A tryptophan, with its broad indole ring and hydrogen-bonding nitrogen, lies in a loop of the target, a bacterial 3-keto-disaccharide hydrolase domain-containing protein.

Target sequence: MPGNRFGGSGRGLFLAGQREGQGEQNEGQPEHETSVGSRIRSGKRVDFALRHRIEWQFLLSAITVLLLARRIMKSAFLALAAALIPGTCVLADHHEFKTIYDGKDLSNIKTEGNWKIQEDGSLYLDPRPGERGWTRYGSYLWLKEDYKDFTIDFEYKHPKGGNSGLYFRIYDESDATAHGFEVQILDCFGKKKLGPHDLGGVIQTAGPLVNASKKPGEWNRMLVTLKDNKLTVVLNGKKVQDGLDLVAKKRPNKKLADKGKIAIQDHGQPFWVRNIKVKAH

The binder is a three-helix minibinder of 63 residues.

Starting sequence: MSEEDKELVNEFKDQFIRIMKAQKATGDYSEEDFELQDRLAMGMRELMPDEDFAEFLKAVRRI

The predicted pose of the binder on its target:
Amino acid sequence: MPGNRFGGSGRGLFLAGQREGQGEQNEGQPEHETSVGSRIRSGKRVDFALRHRIEWQFLLSAITVLLLARRIMKSAFLALAAALIPGTCVLADHHEFKTIYDGKDLSNIKTEGNWKIQEDGSLYLDPRPGERGWTRYGSYLWLKEDYKDFTIDFEYKHPKGGNSGLYFRIYDESDATAHGFEVQILDCFGKKKLGPHDLGGVIQTAGPLVNASKKPGEWNRMLVTLKDNKLTVVLNGKKVQDGLDLVAKKRPNKKLADKGKIAIQDHGQPFWVRNIKVKAH
Amino acid sequence: MSEEDKELVNEFKDQFIRIMKAQKATGDYSEEDFELQDRLAMGMRELMPDEDFAEFLKAVRRI
């Protein structure tokens, strides 16, 4: 029985009364201390906490929207161009897939993370308290080899609010977020507008062509193909990236290395993977 | 970066670190704080050179 950590996956009830379905999970509600916001200016911590929590949440949201708008204007042109690439045939698999993980052991994986083999063969991330992925790159599931052109095929599952990512062309494992590329994995079920930092987006580079989300708790399948620096991502049978030209679309100062590591992110939330296979081209 | 962008980055860094220190001191790791840290990191990533963002992440790993 997969997903036993969450219980029944058919529970719309889990979503009742929660902040479901949402990149704006906070619903604009400042649940956090605003006292975080003005350490630079004042020592009035108590009064600051209440007022600045609300003001800071609005300021940060507005800044985030502005930053996303700057990215969205660039990405809107990119997404239109990418949508014209026709479907492909699978005749190009000249190499066989190598099994990375099939439920038995971690012999083809390097990780310091708390990933546990489950009875159903899935690999479960049970994050340690305070363990967050953007500061703990050693906890990712690292494939051991460098890859130039490749297809990786894997399945994953997450709870509501789940977050991970498929990193590739990573040329410095100690600083993976800044030194390579990422296909985002994020719970986007029910969201209508997706950008480069949402499910199937390529971080800072391109938003997905469609929202291919399944409900939290369901198994997803992602195929990521990089060939000649063009990226295709098929998620749940849908192309969310279709021949994205990384050379043309990356930020000007972003390095696109000729080869690098592939990893599945530990973002610090529960996460399951299974059936990880990779083919070098 | 503009001076306005530099000010935003410094604010994002300060808030990120403050949340992280409070989490470590209390043991309270709320999803709301985590999500705020994600948005701060995204803002930093958009504004900063990649190498500077990498150095920031190295620094927070030592907290």
């Amino acid at each position: 029985m997969p997903g036993n950590r969450f219980g029944g996956s058919g529970r719309g009830l889990f979503l009742a009364g929660q902040r479901e379905g949402q990149g704006e999970q906070n619903e604009g509600q400042p649940e956090h201390e605003t006292s975080v916001g003005s350490r630079i200016r004042s020592g009035k911590r108590v009064d600051f906490a209440l007022r600045h929590r609300i003001e800071w949440q609005f300021l940060l949201s507005a800044i985030t929207v502005l930053l996303l708008a700057r990215r969205i204007m660039k990405s809107a042109f990119l997404a239109l161009a990418a949508a014209l690439i026709p479907g492909t045939c699978v005749l190009a698999d000249h190499h066989e897939f190598k099994t990375i993980y099939d439920g038995k052991d971690l012999s083809n994986i390097k990780t310091e993370g708390n990933w546990k083999i489950q009875e159903d063969g899935s690999l479960y991330l049970d994050p340690r308290p305070g363990e967050r992925g953007w500061t703990r790159y050693g906890s990712y599931l690292w494939l051991k080899e460098d890859y130039k052109d490749f297809t990786i095929d894997f399945e994953y599952k997450h709870p509501k609010g789940g977050n991970s990512g498929l990193y590739f062309r990573i040329y410095d494992e100690s600083d993976a977020t800044a030194h390579g590329f990422e296909v985002q994995i994020l719970d986007c079920f029910g969201k209508k507008k997706l950008g480069p930092h949402d499910l199937g987006g390529v971080i800072q580079t391109a938003g997905p062509l469609v929202n291919a989300s399944k409900k939290p708790g369901e198994w997803n399948r992602m195929l990521v193909t990089l060939k000649d620096n063009k990226l295709t991502v098929v998620l749940n049978g849908k192309k969310v990236q279709d021949g994205l030209d990384l050379v043309a679309k990356k930020r000007p100062n972003k390095k696109l290395a000729d080869k690098g590591k592939i990893a599945i992110q530990d973002h610090g939330q529960p996460f399951w993977v299974r059936n990880i296979k990779v083919k070098a081209h | 970066m503009s001076e306005e962008d530099k000010e935003l980055v410094n604010e994002f860094k300060d808030q990120f670190i403050r949340i992280m220190k409070a989490q470590k001191a209390t043991g309270d790791y709320s999803e709301e704080d985590f999500e705020l840290q994600d948005r701060l990191a995204m803002g930093m990533r958009e504004l900063m050179p990649d190498e500077d963002f990498a150095e920031f992440l190295k620094a927070v790993r030592r907290i």

All structures and binding effects described here are computed, not measured. The starting design, which cannot be placed on the target with confidence, is the first running best.

M42K replaces a hydrophobic methionine in the binder's second helix with a charged lysine. The variant's predicted grip on the target is looser than before, and the edit is dropped. Neither version has a dependable pose, so contacts cannot explain the difference.

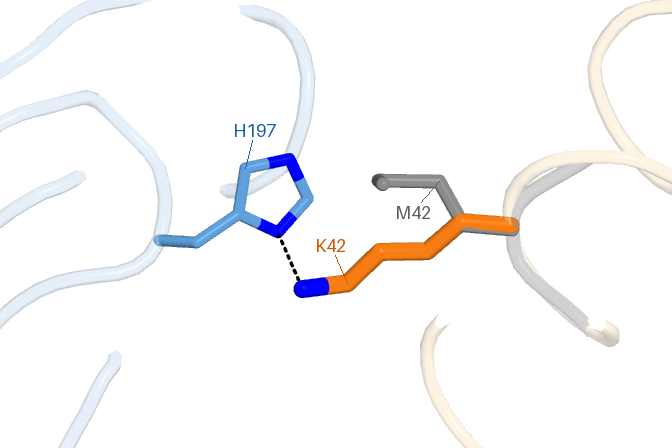
M42K near target His197, with the old side chain gray, the new one orange and target residues blue, as in all the close-ups. Throughout, dashed lines are the polar contacts of just the one model drawn; the text goes by what most predictions agree on, which may be fewer bonds.

F34L+L36I+R45Q alters two hydrophobic residues and removes a positive charge, all in the second helix. Predicted affinity relative to the running best stays about level. The binder's placement remains uncertain, and the starting design is retained.

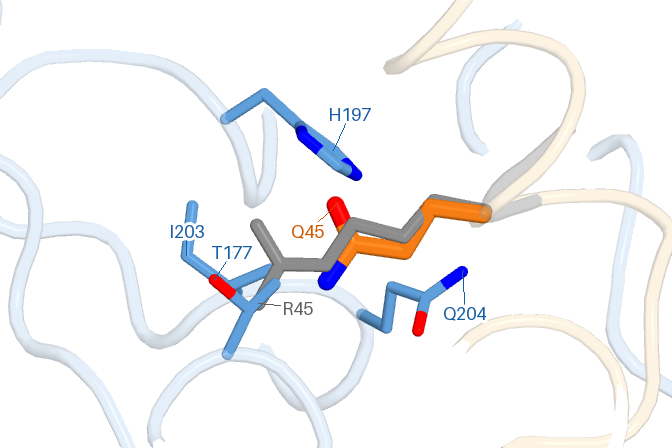
R45Q from the triple variant, with target Thr177, His197, Ile203 and Gln204.

R45Q alone exchanges the same arginine for a shorter, uncharged glutamine. It has a roughly neutral influence on computed binding. There is still no reliable pose to interpret, and the edit is set aside.

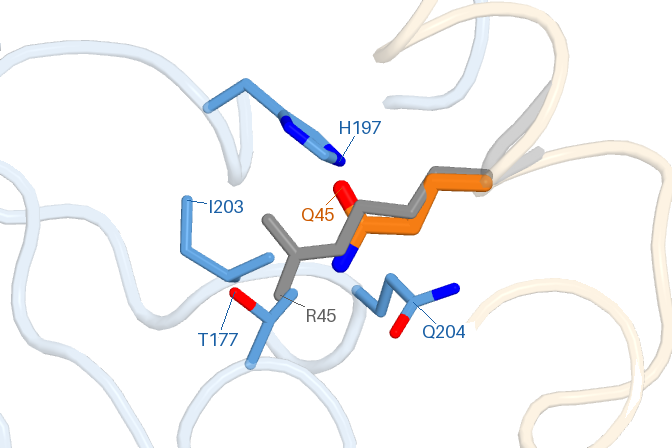
R45Q as a single edit, with target Thr177, His197, Ile203 and Gln204.

R45Q+E46D+A54S combines that glutamine with a shorter acid next door and a new hydroxyl in the third helix. The modelled grip is tighter than before, and this variant becomes the running best. A definite pose emerges. Binder Gln45 rests against target His197 and Gln204, with backbone hydrogen bonds to Gln204 and Arg251. Binder Asp46 also has a backbone hydrogen bond to target Arg251, and binder Ser54 bonds to target Asp175. Since R45Q alone is neutral, one or both added edits seem to matter, but their shares cannot be separated.

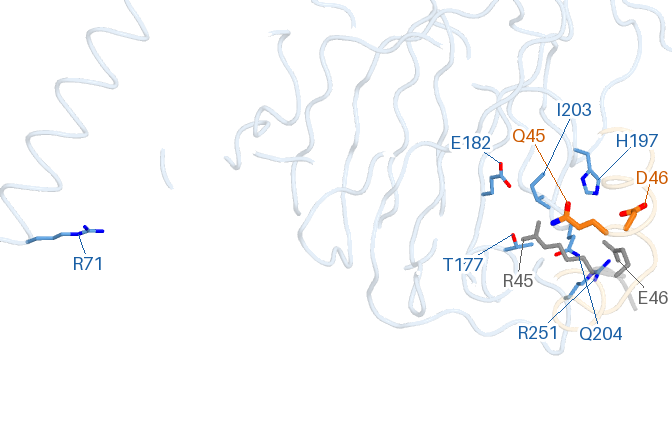
R45Q and E46D among target residues including His197, Ile203, Gln204 and Arg251.

Q45R restores arginine where the binder's glutamine lies against target His197 and Gln204. Predicted affinity falls, so Gln45 stays. The pose shifts, and the backbone hydrogen bonds survive while the packing is lost. Glutamine thus contributes in this background, perhaps because its fit counts only once the binder is seated.

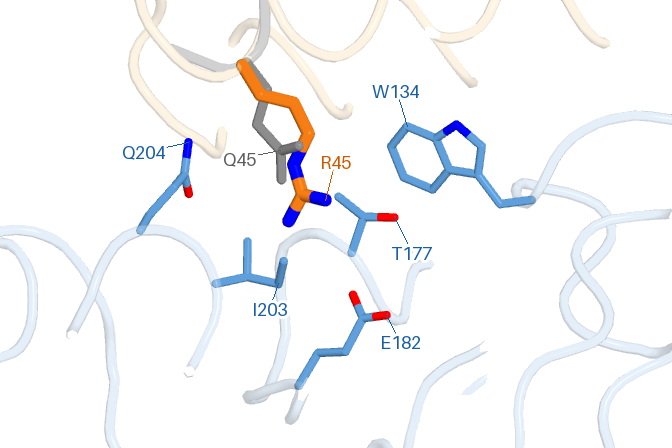
Q45R with target Trp134, Thr177, Glu182, Ile203 and Gln204.

A41F puts an aromatic ring in the second helix, where alanine only grazes the target's loop tryptophan, Trp134. The edit favors binding in the model and is carried forward. Binder Phe41 presses against target Trp134 and Thr177, and a shift in pose brings binder Phe34 onto the tryptophan too. The ring probably fills space that a methyl group leaves open, burying more nonpolar surface.

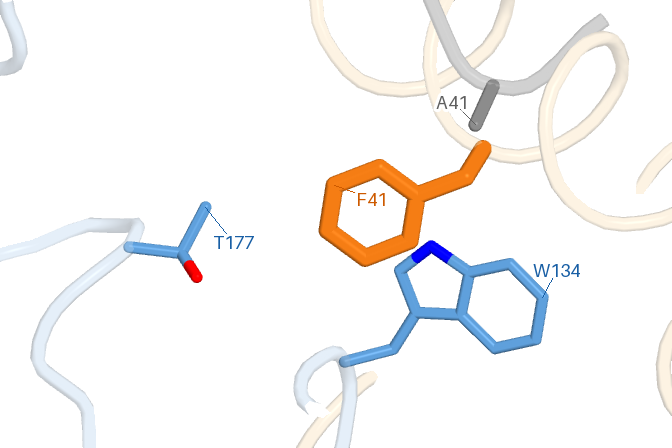
A41F beside target Trp134 and Thr177.

F53Q replaces a third-helix phenylalanine that leans on target Thr177 with a polar amide. The expected grip is looser, and Phe53 is kept. Gln53 only brushes target Ala178 and Gln204. As the pose shifts, binder Glu31 gains a salt bridge to target Arg132 and a hydrogen bond to Gln269, but binder Gln45, Asp46 and Asp50 lose contacts with target Ile203, His197 and Gln204, respectively. The ring appears to help seat this part of the interface.

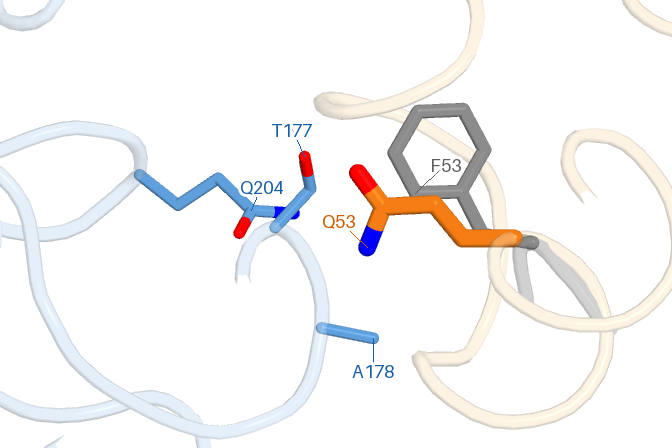
F53Q with target Thr177, Ala178 and Gln204.

N10S+F41A+Q45R changes a first-helix asparagine with no lasting target contact, the ring on target Trp134 and Thr177, and the glutamine now against target Ile203 and Gln204. Predicted affinity falls steeply, and the variant is discarded. Neither Ser10 nor Ala41 holds a contact, and binder Phe34 and Asp38 let go of target Trp134, although binder Arg45 forms a salt bridge with target Glu182. The earlier single edits suggest that both reversions contribute, while the effect of N10S is unknown.

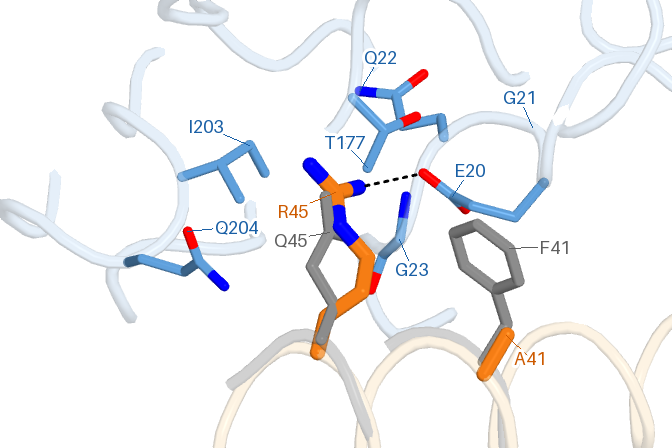
Q45R and F41A with target residues including Thr177, Ile203 and Gln204.

M20R places arginine in the first helix, where methionine makes no persistent contact with the target. The edit strongly favors predicted binding and joins the running best. The binder adopts a different pose, in which Arg20 lies against target Trp134 and hydrogen-bonds to the backbone of target Gly130. Arginine plausibly suits this loop because it offers both a long surface for the indole and donors for a backbone carbonyl, though the repositioning may also contribute.

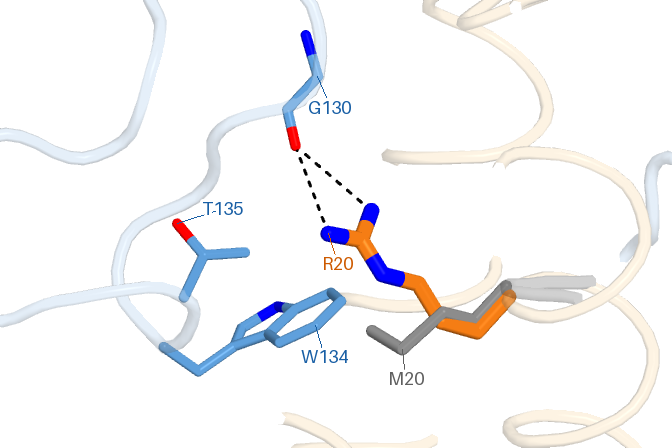
M20R with target Gly130, Trp134 and Thr135.

E32F+L40M+L47D alters three second-helix residues: Glu32 and Leu40 have no stable target partner, and Leu47 just reaches target Arg251. The computed grip is far looser, and none of the edits is kept. The binder moves to another surface, with Phe32 on target Leu66, Met40 on target Leu59, and Asp47 against target Phe48 and paired with Arg51. Redistributing hydrophobic and charged groups may undermine the earlier pose, but no single edit can be blamed.

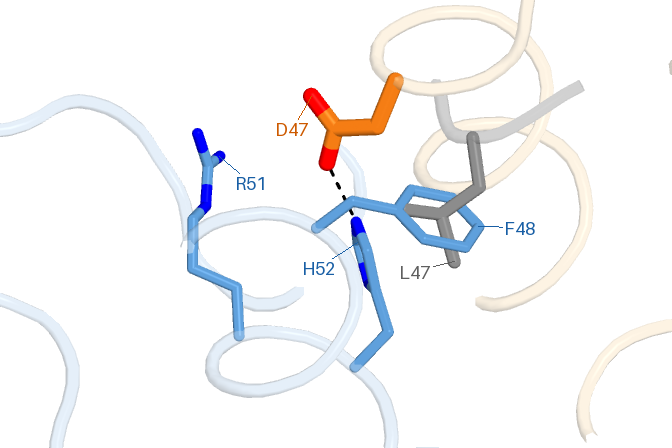
L47D with target Phe48, Arg51 and His52.

D5E+F41S+D50V edits each helix. Binder Asp5 has no regular contact, Phe41 rests on target Trp134 and Thr177, and Asp50 hydrogen-bonds to target Gln204 and forms salt bridges with Arg251 and Lys254. Modelled affinity falls sharply, leaving the running best unchanged. Glu5 and Ser41 hold no contacts, while Val50 meets target Ala178, Asn253 and Lys254 without any charge pairing. Binder Arg20 loses target Gly130 and Trp134, and binder Asp46 slips off target His197. Removing the ring and the carboxylate together is the likely cause, in unknown proportions.

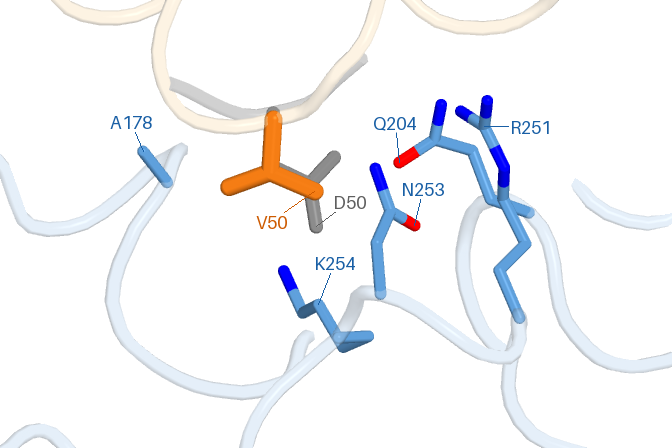
D50V with target Ala178, Gln204, Arg251, Asn253 and Lys254.

Q45M substitutes a nonpolar side chain for the glutamine that lies against target Ile203 and Gln204 and has backbone hydrogen bonds to Gln204 and Arg251. The edit is predicted to disfavor binding and is dropped. Methionine keeps those contacts, but the pose shifts. Binder Asp38 trades its hydrogen bond to target His267 for one to Trp134, binder Asp46 loses its packing against target His197, and binder Asp50 loses its bond to target Gln204. Glutamine may therefore matter for how it positions the surrounding polar network.

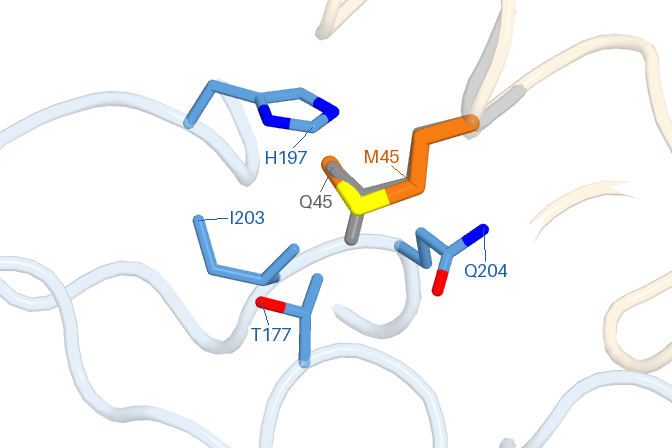
Q45M with target Thr177, His197, Ile203 and Gln204.

L8F enlarges a first-helix leucine that has no sustained contact with the target. The predicted grip is not appreciably tighter or looser, so Leu8 remains. Despite a shift in pose, Phe8 finds no steady partner either, suggesting that a ring adds little without a surface to meet.

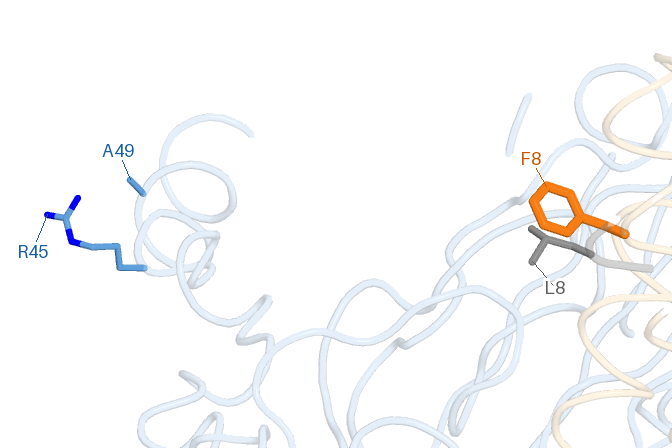
L8F with the target's Arg45 and Ala49.

D5S removes a negative charge near the start of the first helix, where aspartate does not consistently touch the target. Expected affinity stays about level, and the edit is not adopted. The pose shifts, but serine is likewise unengaged, which probably explains the indifference.

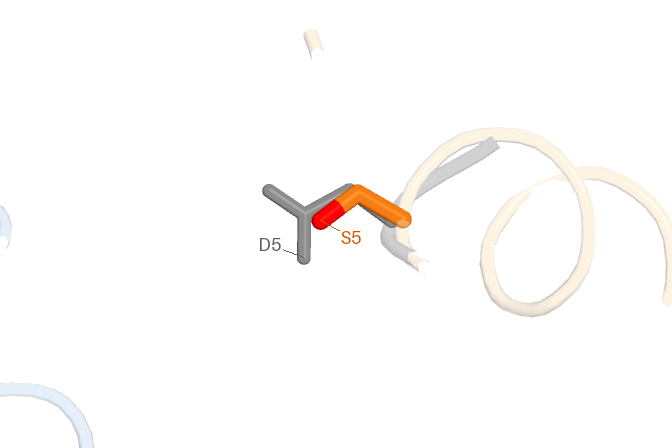
D5S, with no target residue close enough to be drawn.

The best design overall is M20R+A41F+R45Q+E46D+A54S. It is predicted to bind far better than the start, with a confidently modelled interface.

Final sequence: MSEEDKELVNEFKDQFIRIRKAQKATGDYSEEDFELQDRLFMGMQDLMPDEDFSEFLKAVRRI

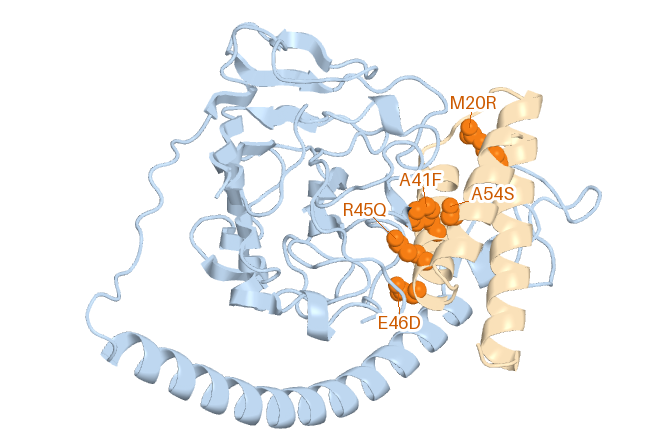
The final complex, with the target pale blue, the binder pale orange and the side chains that differ from the start as orange spheres.

The predictions favor a binder that surrounds target Trp134. The best-supported choices are an aromatic ring at binder position 41, reaching both the tryptophan and target Thr177, and arginine at position 20, which also bonds to the loop backbone. Binder Phe16, Gln37, Val60 and Arg61 complete this enclosure, and binder Glu31 and Asp38 pair with target Arg132, although no variant tests those positions.

Around target His197, Gln204, Arg251 and Lys254, the models favor polar partners, with glutamine at binder position 45 preferred to arginine or methionine. Aspartates at binder positions 46 and 50, and serine at 54 facing target Asp175, also belong to the favored interface, but their support comes from combined edits. Binder position 53 does better as phenylalanine than as glutamine.

The computed results argue against small side chains at binder position 41 and, less directly, against removing the charge at 50, placing lysine at 42 or reshuffling hydrophobic and charged residues along the second helix. The single edits at positions 5 and 8, which lack lasting target contacts, make little difference to predicted binding.